# Shaping a nanobody against an HK97 gp10 family protein

The target is an HK97 gp10 family phage protein from Eubacteriales, or possibly one domain of it. The binder is a 113-residue nanobody. Every structure and binding effect described here is computed, not measured.

Target sequence: MSLSMNYIDTDKLEVFLGKLETDSKAAGDQIQEKSAVIIKSRIEGQLNRIRSGTKESVSRSKKNNTKYKHMADDVKITKKKDEFGERTIRVQGGKKTGTLWHIVNDGTYRTNATHFMDKAMKEAEPEIQAVIDAELSKAGD

Starting nanobody: EVQLVESGGGVVQPGGSLRLSCVASRIIVRNSAMAWYRQTPGNQRDWLATITSYGLLMYADSVKGRFTVSRDNAKNTVYLQMNSLRPEDTALYYCRDYNNNYWGQGTLVTVSS

Computed backbone of the complex, before any changes:
């Protein structure tokens, strides 16, 4: 039985949840779905902590005459199937805000790295384990 | 150092109710996945219920509908409300903090006629 969660691309940061091999497909699907929600919540939490410290996010949205949408408000769970028909789930930023994730996470020569993704994943890992334990217990371990 | 202290156990008749408390120190339970387990002599601890930091509740089939996990952030306490208790619910009940890898010492529940 295994769980696989990986970063896909450091320049376009996202969290990938692939197929989980379990004795019960229902348990595997539940672990995958609930883990995605945990990860989304922890990313949102980390992004909210840095939102209060930046005026530029608000100003930039207004300048572009677009609906204001902070990164913290635009964390998405996307479900797809791979080429073999197996369900995959990604936790990622929306179309316009997702491109900022690597910049805000890693920083630039003018801005400090926040490491919000690393921090979010560290917070998520024990909660994901709690979900794994619960779902495997339901499946009649 | 983190400490989890369970209380509220005792002796109750079948069909009765008890509320268990798990008071935490040096951590904020709102930021952790917290779980309840129980153990009978000679057996592994059985998972009963989990509350995640974002409020997801999960229950073992054996207690679903009878037990409710909740938390009070102001008191830094996690609760297990146990209703319709049965003799097979007799066990030592533990709370667990997944984020800090701590267990409480347990509180004994005895359901006996």
């Amino acid at each position: 039985m295994s769980l696989s969660m990986n970063y896909i691309d450091t320049d376009k940061l996202e969290v990938f949840l692939g197929k989980l091999e379990t004795d019960s497909k229902a348990a595997g699907d539940q672990i995958q779905e609930k883990s995605a929600v945990i990860i989304k919540s922890r990313i949102e939490g980390q992004l909210n902590r840095i939102r209060s410290g930046t005026k530029e996010s608000v100003s930039r949205s207004k300048k572009n005459n677009t609906k204001y949408k902070h990164m913290a408000d635009d964390v998405k769970i996307t479900k797809k199937k791979d080429e073999f028909g197996e369900r995959t789930i990604r936790v990622q930023g929306g179309k316009k805000t997702g491109t900022l994730w690597h910049i805000v996470n890693d920083g630039t020569y003018r801005t400090n790295a926040t490491h919000f993704m690393d921090k979010a994943m560290k917070e998520a890992e024990p909660e994901i384990q709690a979900v794994i334990d619960a779902e495997l217990s339901k499946a009649g371990d | 150092e983190v400490q989890l202290v369970e209380s509220g156990g005792g002796v109750v008749q079948p069909g009765g109710s008890l509320r268990l408390s798990c008071v935490a120190s040096r951590i904020i339970v709102r930021n952790s996945a917290m779980a309840w387990y129980r153990q009978t002599p000679g057996n592994q601890r059985d998972w009963l219920a989990t509350i995640t930091s974002y409020g997801l509740l999960m229950y073992a089939d054996s207690v679903k509908g009878r037990f409710t996990v909740s938390r009070d952030n102001a008191k830094n306490t996690v609760y297990l409300q146990m209703n319709s208790l049965r003799p097979e619910d007799t066990a030592l009940y533990y709370c667990r903090d997944y984020n800090n890898n701590y267990w409480g010492q347990g509180t004994l529940v005895t359901v006996s006629s």

The site lies on two helical stretches of the target, K34 to R42 and P126 to K138, where charged residues mix with nonpolar ones. The nanobody, numbered sequentially rather than by an antibody scheme, meets it with all three CDR loops and framework residue W47. Each mutant is built on the running best, initially the starting design.

## 1. Changes at 53, 54 and 98

The binder takes S to T at position 53, Y to N at 54 and Y to R at 98. In CDR2, S53 hydrogen-bonds to target R42 and E127, and Y54 rests on V37 and I38. In CDR3, Y98 lies across P126, Q129, A130 and D133, hydrogen-bonding to the last.

Modelled with the target, this mutant appears a far weaker binder, with no reliable pose. Losing two aromatic surfaces may matter, but the effects cannot be separated.

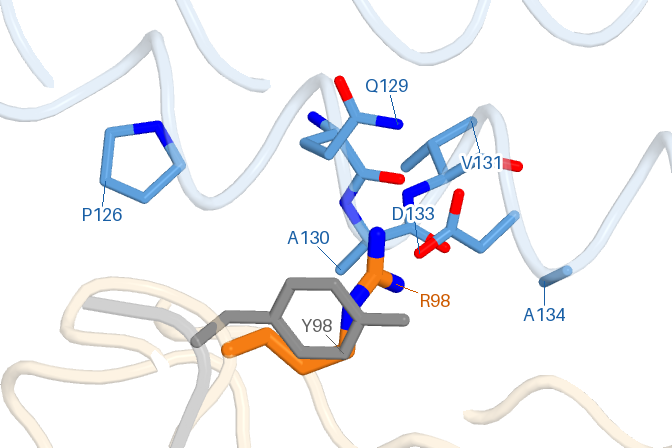
Y to R at 98, overlaid on the earlier pose near P126, Q129, A130 and D133, with the old side chain gray, the new one orange and target residues blue. Dashes in these pictures mark polar contacts in a single prediction; some don't hold up in repeat predictions, and the text doesn't count them.

## 2. Changes at 31, 33 and 52

Next come N to Q at position 31, A to H at 33 and T to K at 52. In CDR1, N31 makes a backbone hydrogen bond to target R42, and A33 sits against E127, which T52 in CDR2 only grazes.

The prediction is a large regression from the running best, without a dependable complex. All three side chains grow, so crowding is plausible.

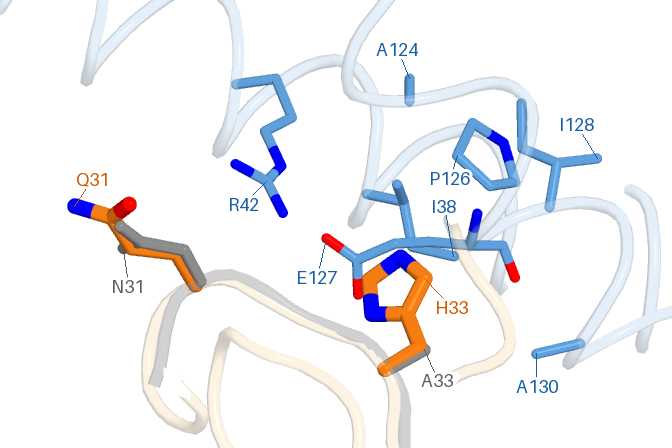
A to H at 33 and N to Q at 31, overlaid on the earlier pose near target R42 and E127.

## 3. A change at 98

Y to L at position 98 replaces the binder ring that covers target P126, Q129, A130 and D133.

The model says this greatly weakens the interface, and it cannot place the binder confidently. Leucine is hydrophobic but has neither a flat face nor a hydroxyl, suggesting that greasiness alone is insufficient here.

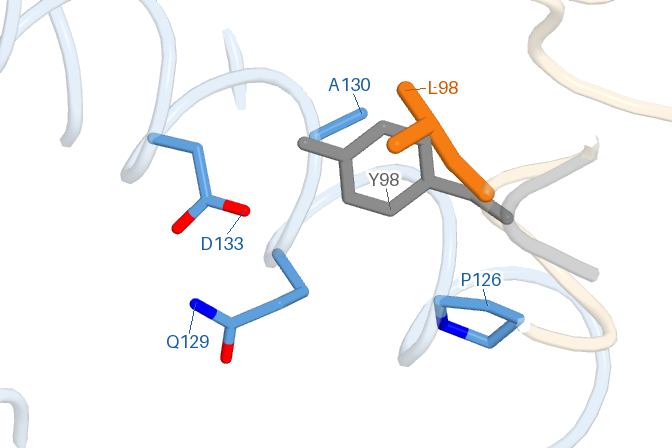
Y to L at 98, overlaid on the earlier pose near target P126, Q129, A130 and D133.

## 4. Changes at 33, 53 and 98

This mutant combines A to N at position 33, S to T at 53 and Y to R at 98. A33 touches target E127, S53 bonds to R42 and E127, and Y98 covers the patch from P126 to D133.

Predicted affinity drops steeply, and no trustworthy pose emerges. Arginine could in principle pair with D133, but it does not rescue this combination.

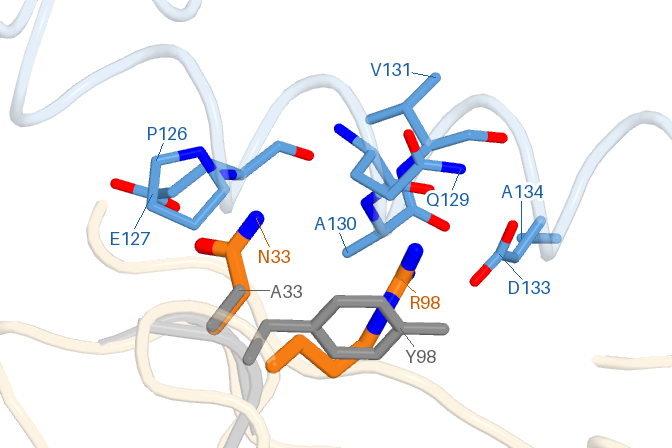
Y to R at 98 and A to N at 33, overlaid on the earlier pose near target P126, E127 and D133.

## 5. Changes at 33, 54 and 56

The changes are A to E at position 33, Y to I at 54 and L to Y at 56. The old residues touch target E127, the V37/I38 pair and K34, respectively.

In modelling, this looks a much weaker binder, with no settled position. A glutamate beside E127 could be repelled, though that change is not isolated.

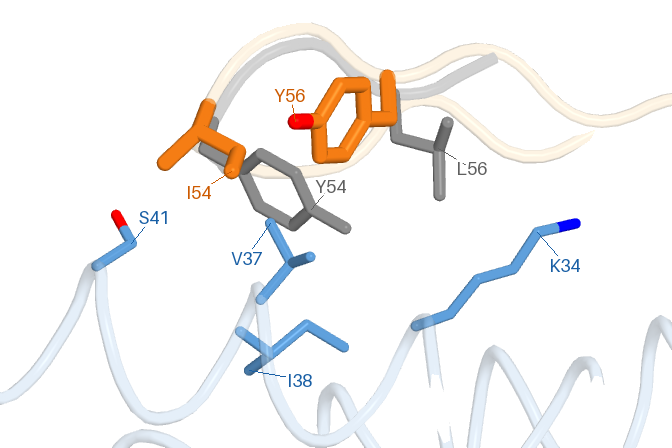
L to Y at 56 and Y to I at 54, overlaid on the earlier pose near target K34, V37 and I38.

## 6. A change at 56

L to Y at position 56 now comes alone. This CDR2 leucine leans on target K34.

The computed result is a step back from the running best. Tyrosine keeps the packing and adds a hydrogen bond to K34, so the contacts do not explain the loss. A bond to an exposed lysine may be worth little when water competes for it.

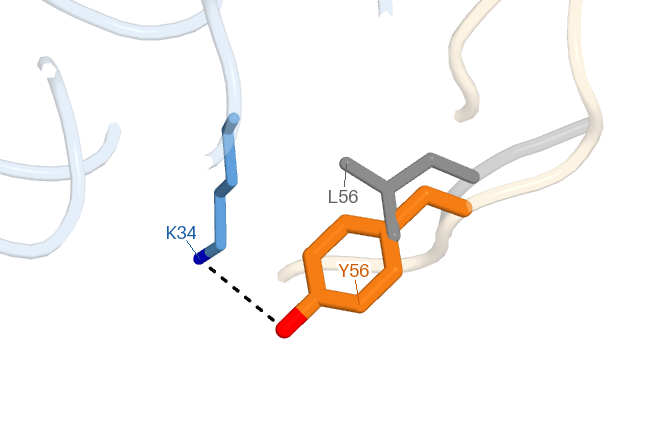
L to Y at 56, beside target K34.

## 7. A change at 98

Y to I at position 98 puts a branched side chain where the binder's tyrosine meets target P126, Q129, A130 and D133.

The model predicts a much weaker interface and finds no convincing pose. Like leucine, isoleucine probably cannot reproduce the ring's broad contact, and it cannot hydrogen-bond to D133.

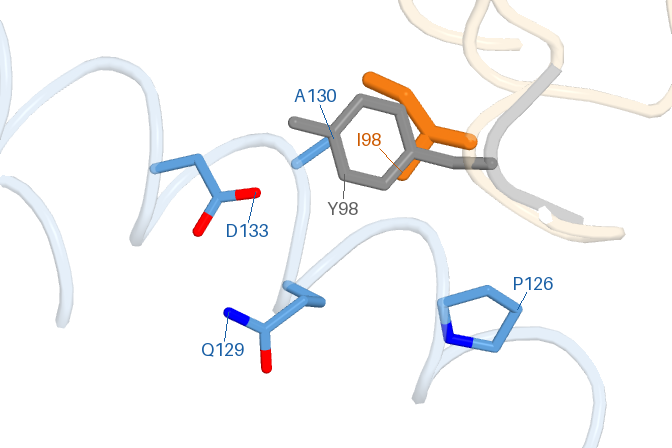
Y to I at 98, overlaid on the earlier pose near target P126, Q129, A130 and D133.

## 8. A change at 53

S to K at position 53 replaces the serine that bonds to target R42 and, through both side chain and backbone, to E127.

The mutant is expected to lose much of its affinity, and its placement becomes uncertain. Lysine might complement E127, but it is probably too long for this spot and brings positive charge near R42.

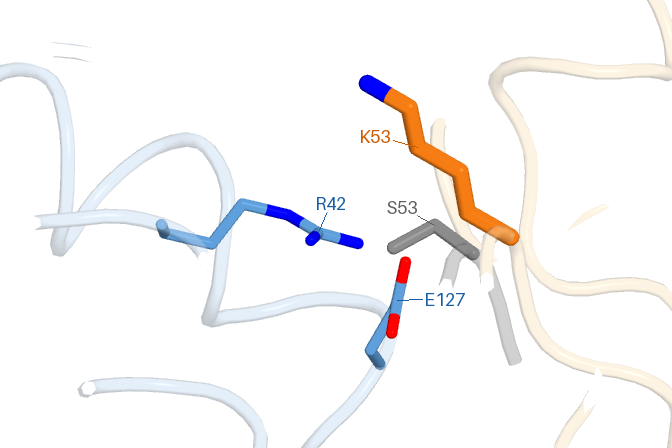
S to K at 53, beside target R42 and E127.

## 9. Changes at 52, 54 and 98

Here the binder takes T to L at position 52, Y to F at 54 and Y to S at 98. T52 brushes target E127, Y54 contacts V37 and I38, and Y98 spans P126 to D133.

As modelled, it seems a far weaker binder, lacking a reliable pose. Losing the ring at 98 is a likely contributor, given the single changes there.

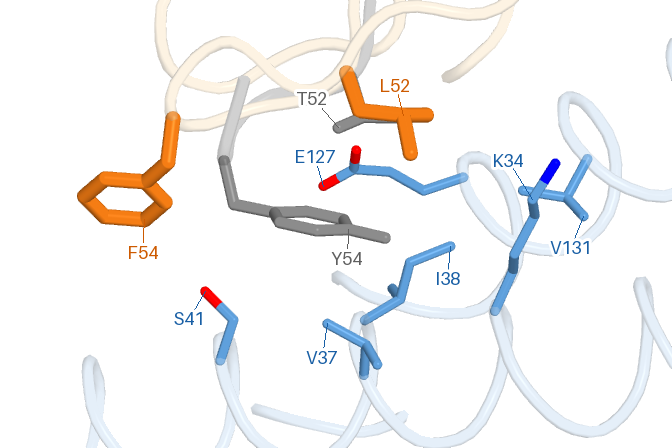
Y to F at 54 and T to L at 52, overlaid on the earlier pose near target V37, I38 and E127.

## 10. A change at 28

I to N at position 28 alters a CDR1 residue with no steady target contact.

The prediction is an improvement, and this mutant becomes the running best. Asparagine makes no steady contact either, so any explanation is indirect, perhaps a shift in the loop's preferred shape.

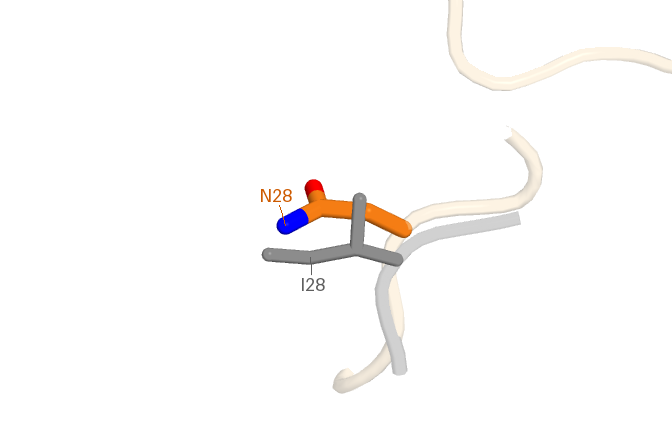
I to N at 28, with no target residue close enough to draw.

## 11. A change at 30

R to E at position 30 reverses the charge of another CDR1 residue with no lasting hold on the target.

The model leaves the interface about as strong as before, and the change is not kept. Glutamate also finds no steady partner, which probably explains the indifference.

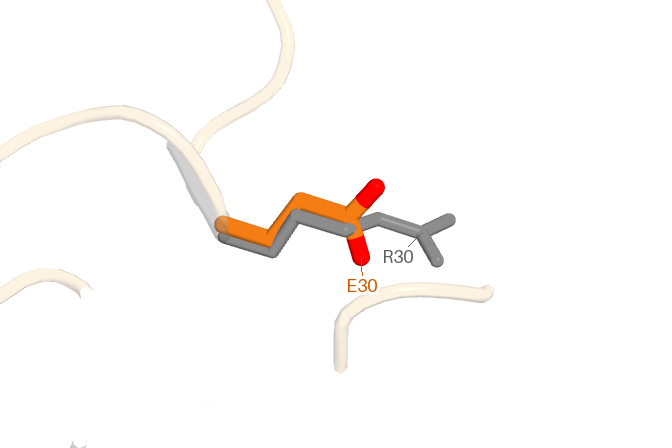
R to E at 30, with no target residue close enough to draw.

## 12. Changes at 30, 54 and 100

R to E at position 30 returns, with Y to I at 54 and N to T at 100 in CDR3. Neither R30 nor N100 steadily touches the target, and in the running best Y54 only skims target S41.

The mutant gains predicted affinity, and all three changes carry forward. I54 nestles against V37 and I38, while E30 and T100 make no steady contact. Binder N99 loses its packing on P126 and a hydrogen bond to the target's E123 backbone. Better hydrophobic fit at 54 is an appealing explanation, but no mutant isolates it.

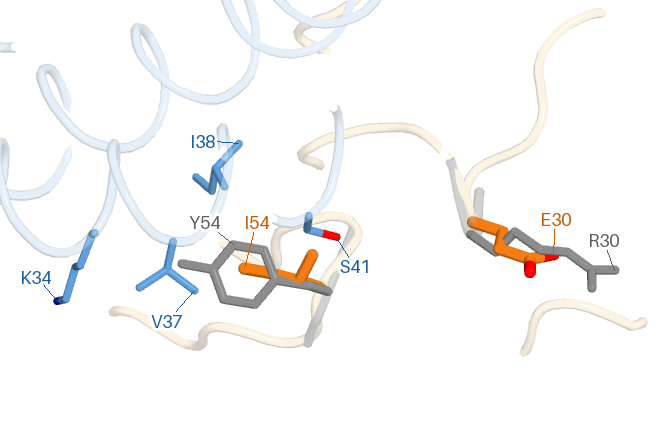
Y to I at 54 and R to E at 30, with target K34, V37, I38 and S41.

## 13. A change at 54

I to F at position 54 swaps the isoleucine on target V37 and I38 for a ring.

The modelled complex suggests a weaker binder. Phenylalanine keeps those contacts and also reaches S41, so touching more residues is no guarantee of a gain. The patch may suit isoleucine's compact shape better.

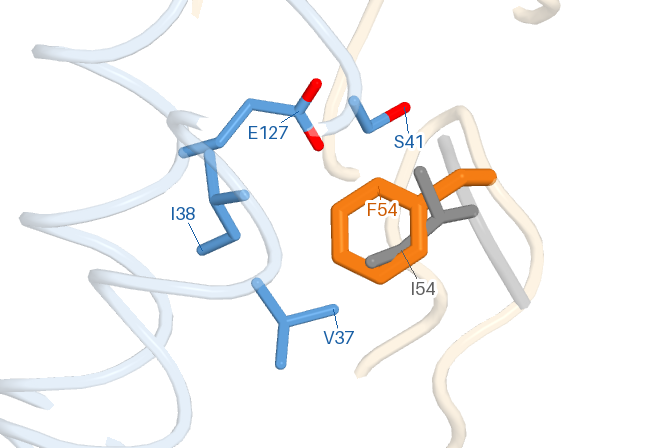
I to F at 54, near target V37, I38 and S41.

## 14. Changes at 54, 98 and 99

This mutant has I to L at position 54, Y to F at 98 and N to S at 99. I54 sits on target V37 and I38, Y98 covers P126 to D133, and N99 now just brushes P126.

It is computed to fall behind the running best. L54 adds contact with S41, S99 still brushes P126, and F98 keeps the packing but loses the hydrogen bond to D133. That bond may account for some of the drop. The pose survives, however, which supports a role for the ring itself.

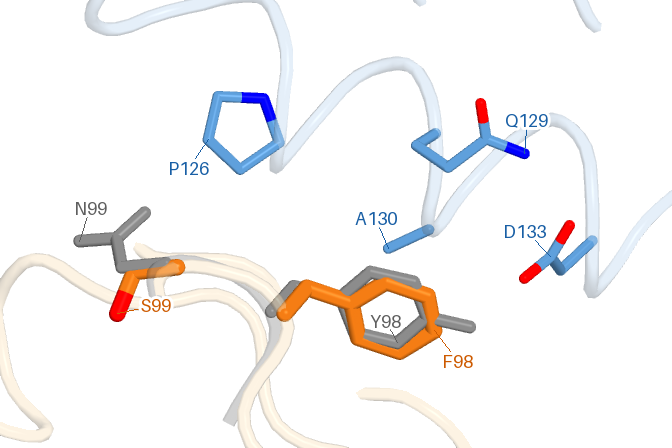
Y to F at 98 and N to S at 99, near target P126, Q129, A130 and D133.

## 15. A change at 33

A to H at position 33 enlarges the binder's small side chain against target E127.

The model says the interface weakens sharply, leaving no credible pose. There is probably too little room for histidine, and this change could have been enough to sink mutant 2.

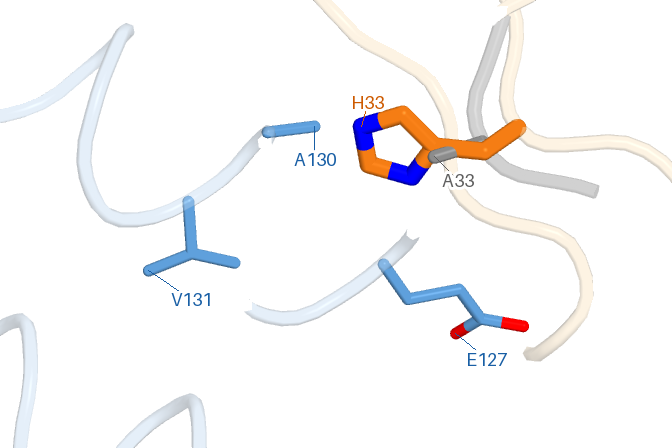
A to H at 33, near target E127, A130 and V131.

## 16. A change at 99

N to L at position 99 alters the CDR3 residue that lightly touches target P126.

Predicted affinity holds roughly steady, and the running best stands. Leucine makes the same glancing contact, so it presumably buries little extra surface.

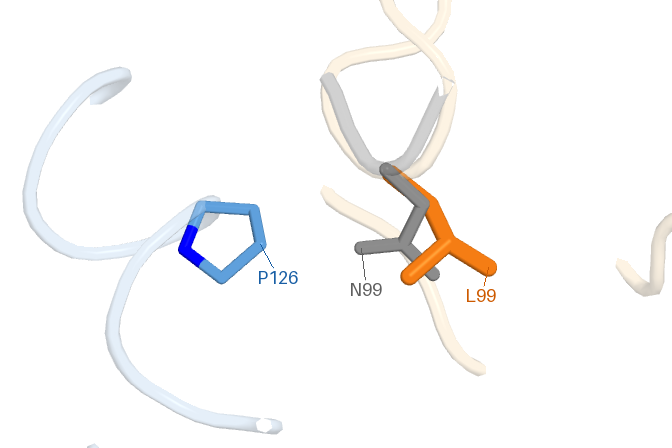
N to L at 99, beside target P126.

## 17. Changes at 31, 33 and 54

The binder takes N to D at position 31, A to P at 33 and I to L at 54. N31 makes its backbone bond to target R42, A33 touches E127, and I54 contacts V37 and I38.

Modelled on the target, it appears a weaker binder. D31 loses the bond and only grazes R42 and E127. P33 touches P126 as well as E127, and L54 trades V37 for S41. Either lost contact could contribute.

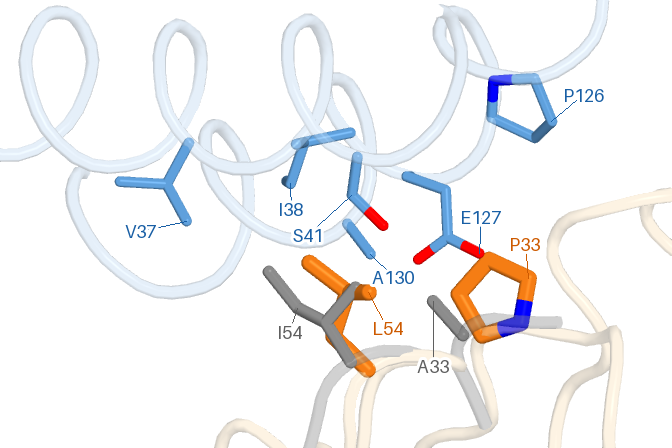
I to L at 54 and A to P at 33, near target V37, I38, S41, P126 and E127.

## 18. Changes at 54, 96 and 98

I to L at position 54 comes with R to S at 96 and Y to G at 98. I54 rests on target V37 and I38, R96 in CDR3 forms a salt bridge with D133, and Y98 bonds to that same aspartate.

The prediction is a major regression, with no dependable pose. Removing both partners of D133, along with the ring's packing, is the likely cause.

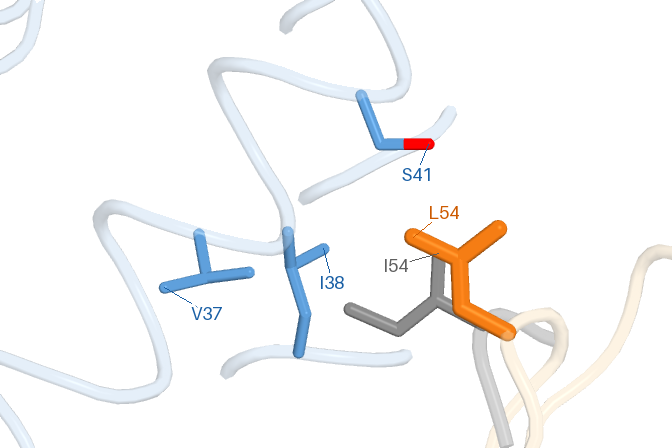
I to L at 54, overlaid on the earlier pose near target V37, I38 and S41.

## The best design

Mutant 12 is the overall best, carrying I to N at position 28, R to E at 30, Y to I at 54 and N to T at 100. Its predicted binding is far better than the start's, and its interface is confidently modelled.

Final nanobody: EVQLVESGGGVVQPGGSLRLSCVASRINVENSAMAWYRQTPGNQRDWLATITSIGLLMYADSVKGRFTVSRDNAKNTVYLQMNSLRPEDTALYYCRDYNTNYWGQGTLVTVSS

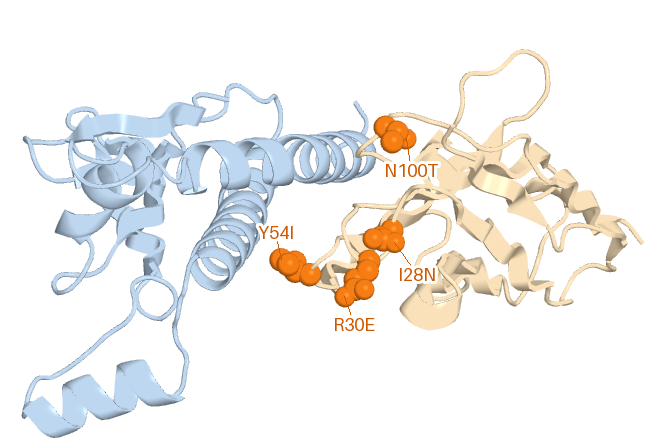
The final complex, with the target pale blue, the binder pale orange and the changed side chains as orange spheres.

## What this target wants

The predictions favor tyrosine at binder position 98, its ring across target P126, Q129 and A130 and its hydroxyl bonded to D133, which also pairs with binder R96. Near target R42 and E127, they favor small residues: alanine at 33 and a hydrogen-bonding serine at 53, alongside N31's backbone bond.

Compact hydrophobic side chains suit the other helix, with isoleucine at 54 on target V37 and I38 and leucine at 56 on K34. Binder W47, on A134, S137 and K138, and M58, on V131 and A134, complete the interface but are never varied. Away from the contacts, asparagine is favored at 28, and positions 30 and 99 tolerate the single changes tried.

The predictions argue against losing the ring at 98, adding bulk at 33 or 53, and trading the aliphatic side chains at 54 or 56 for aromatic ones.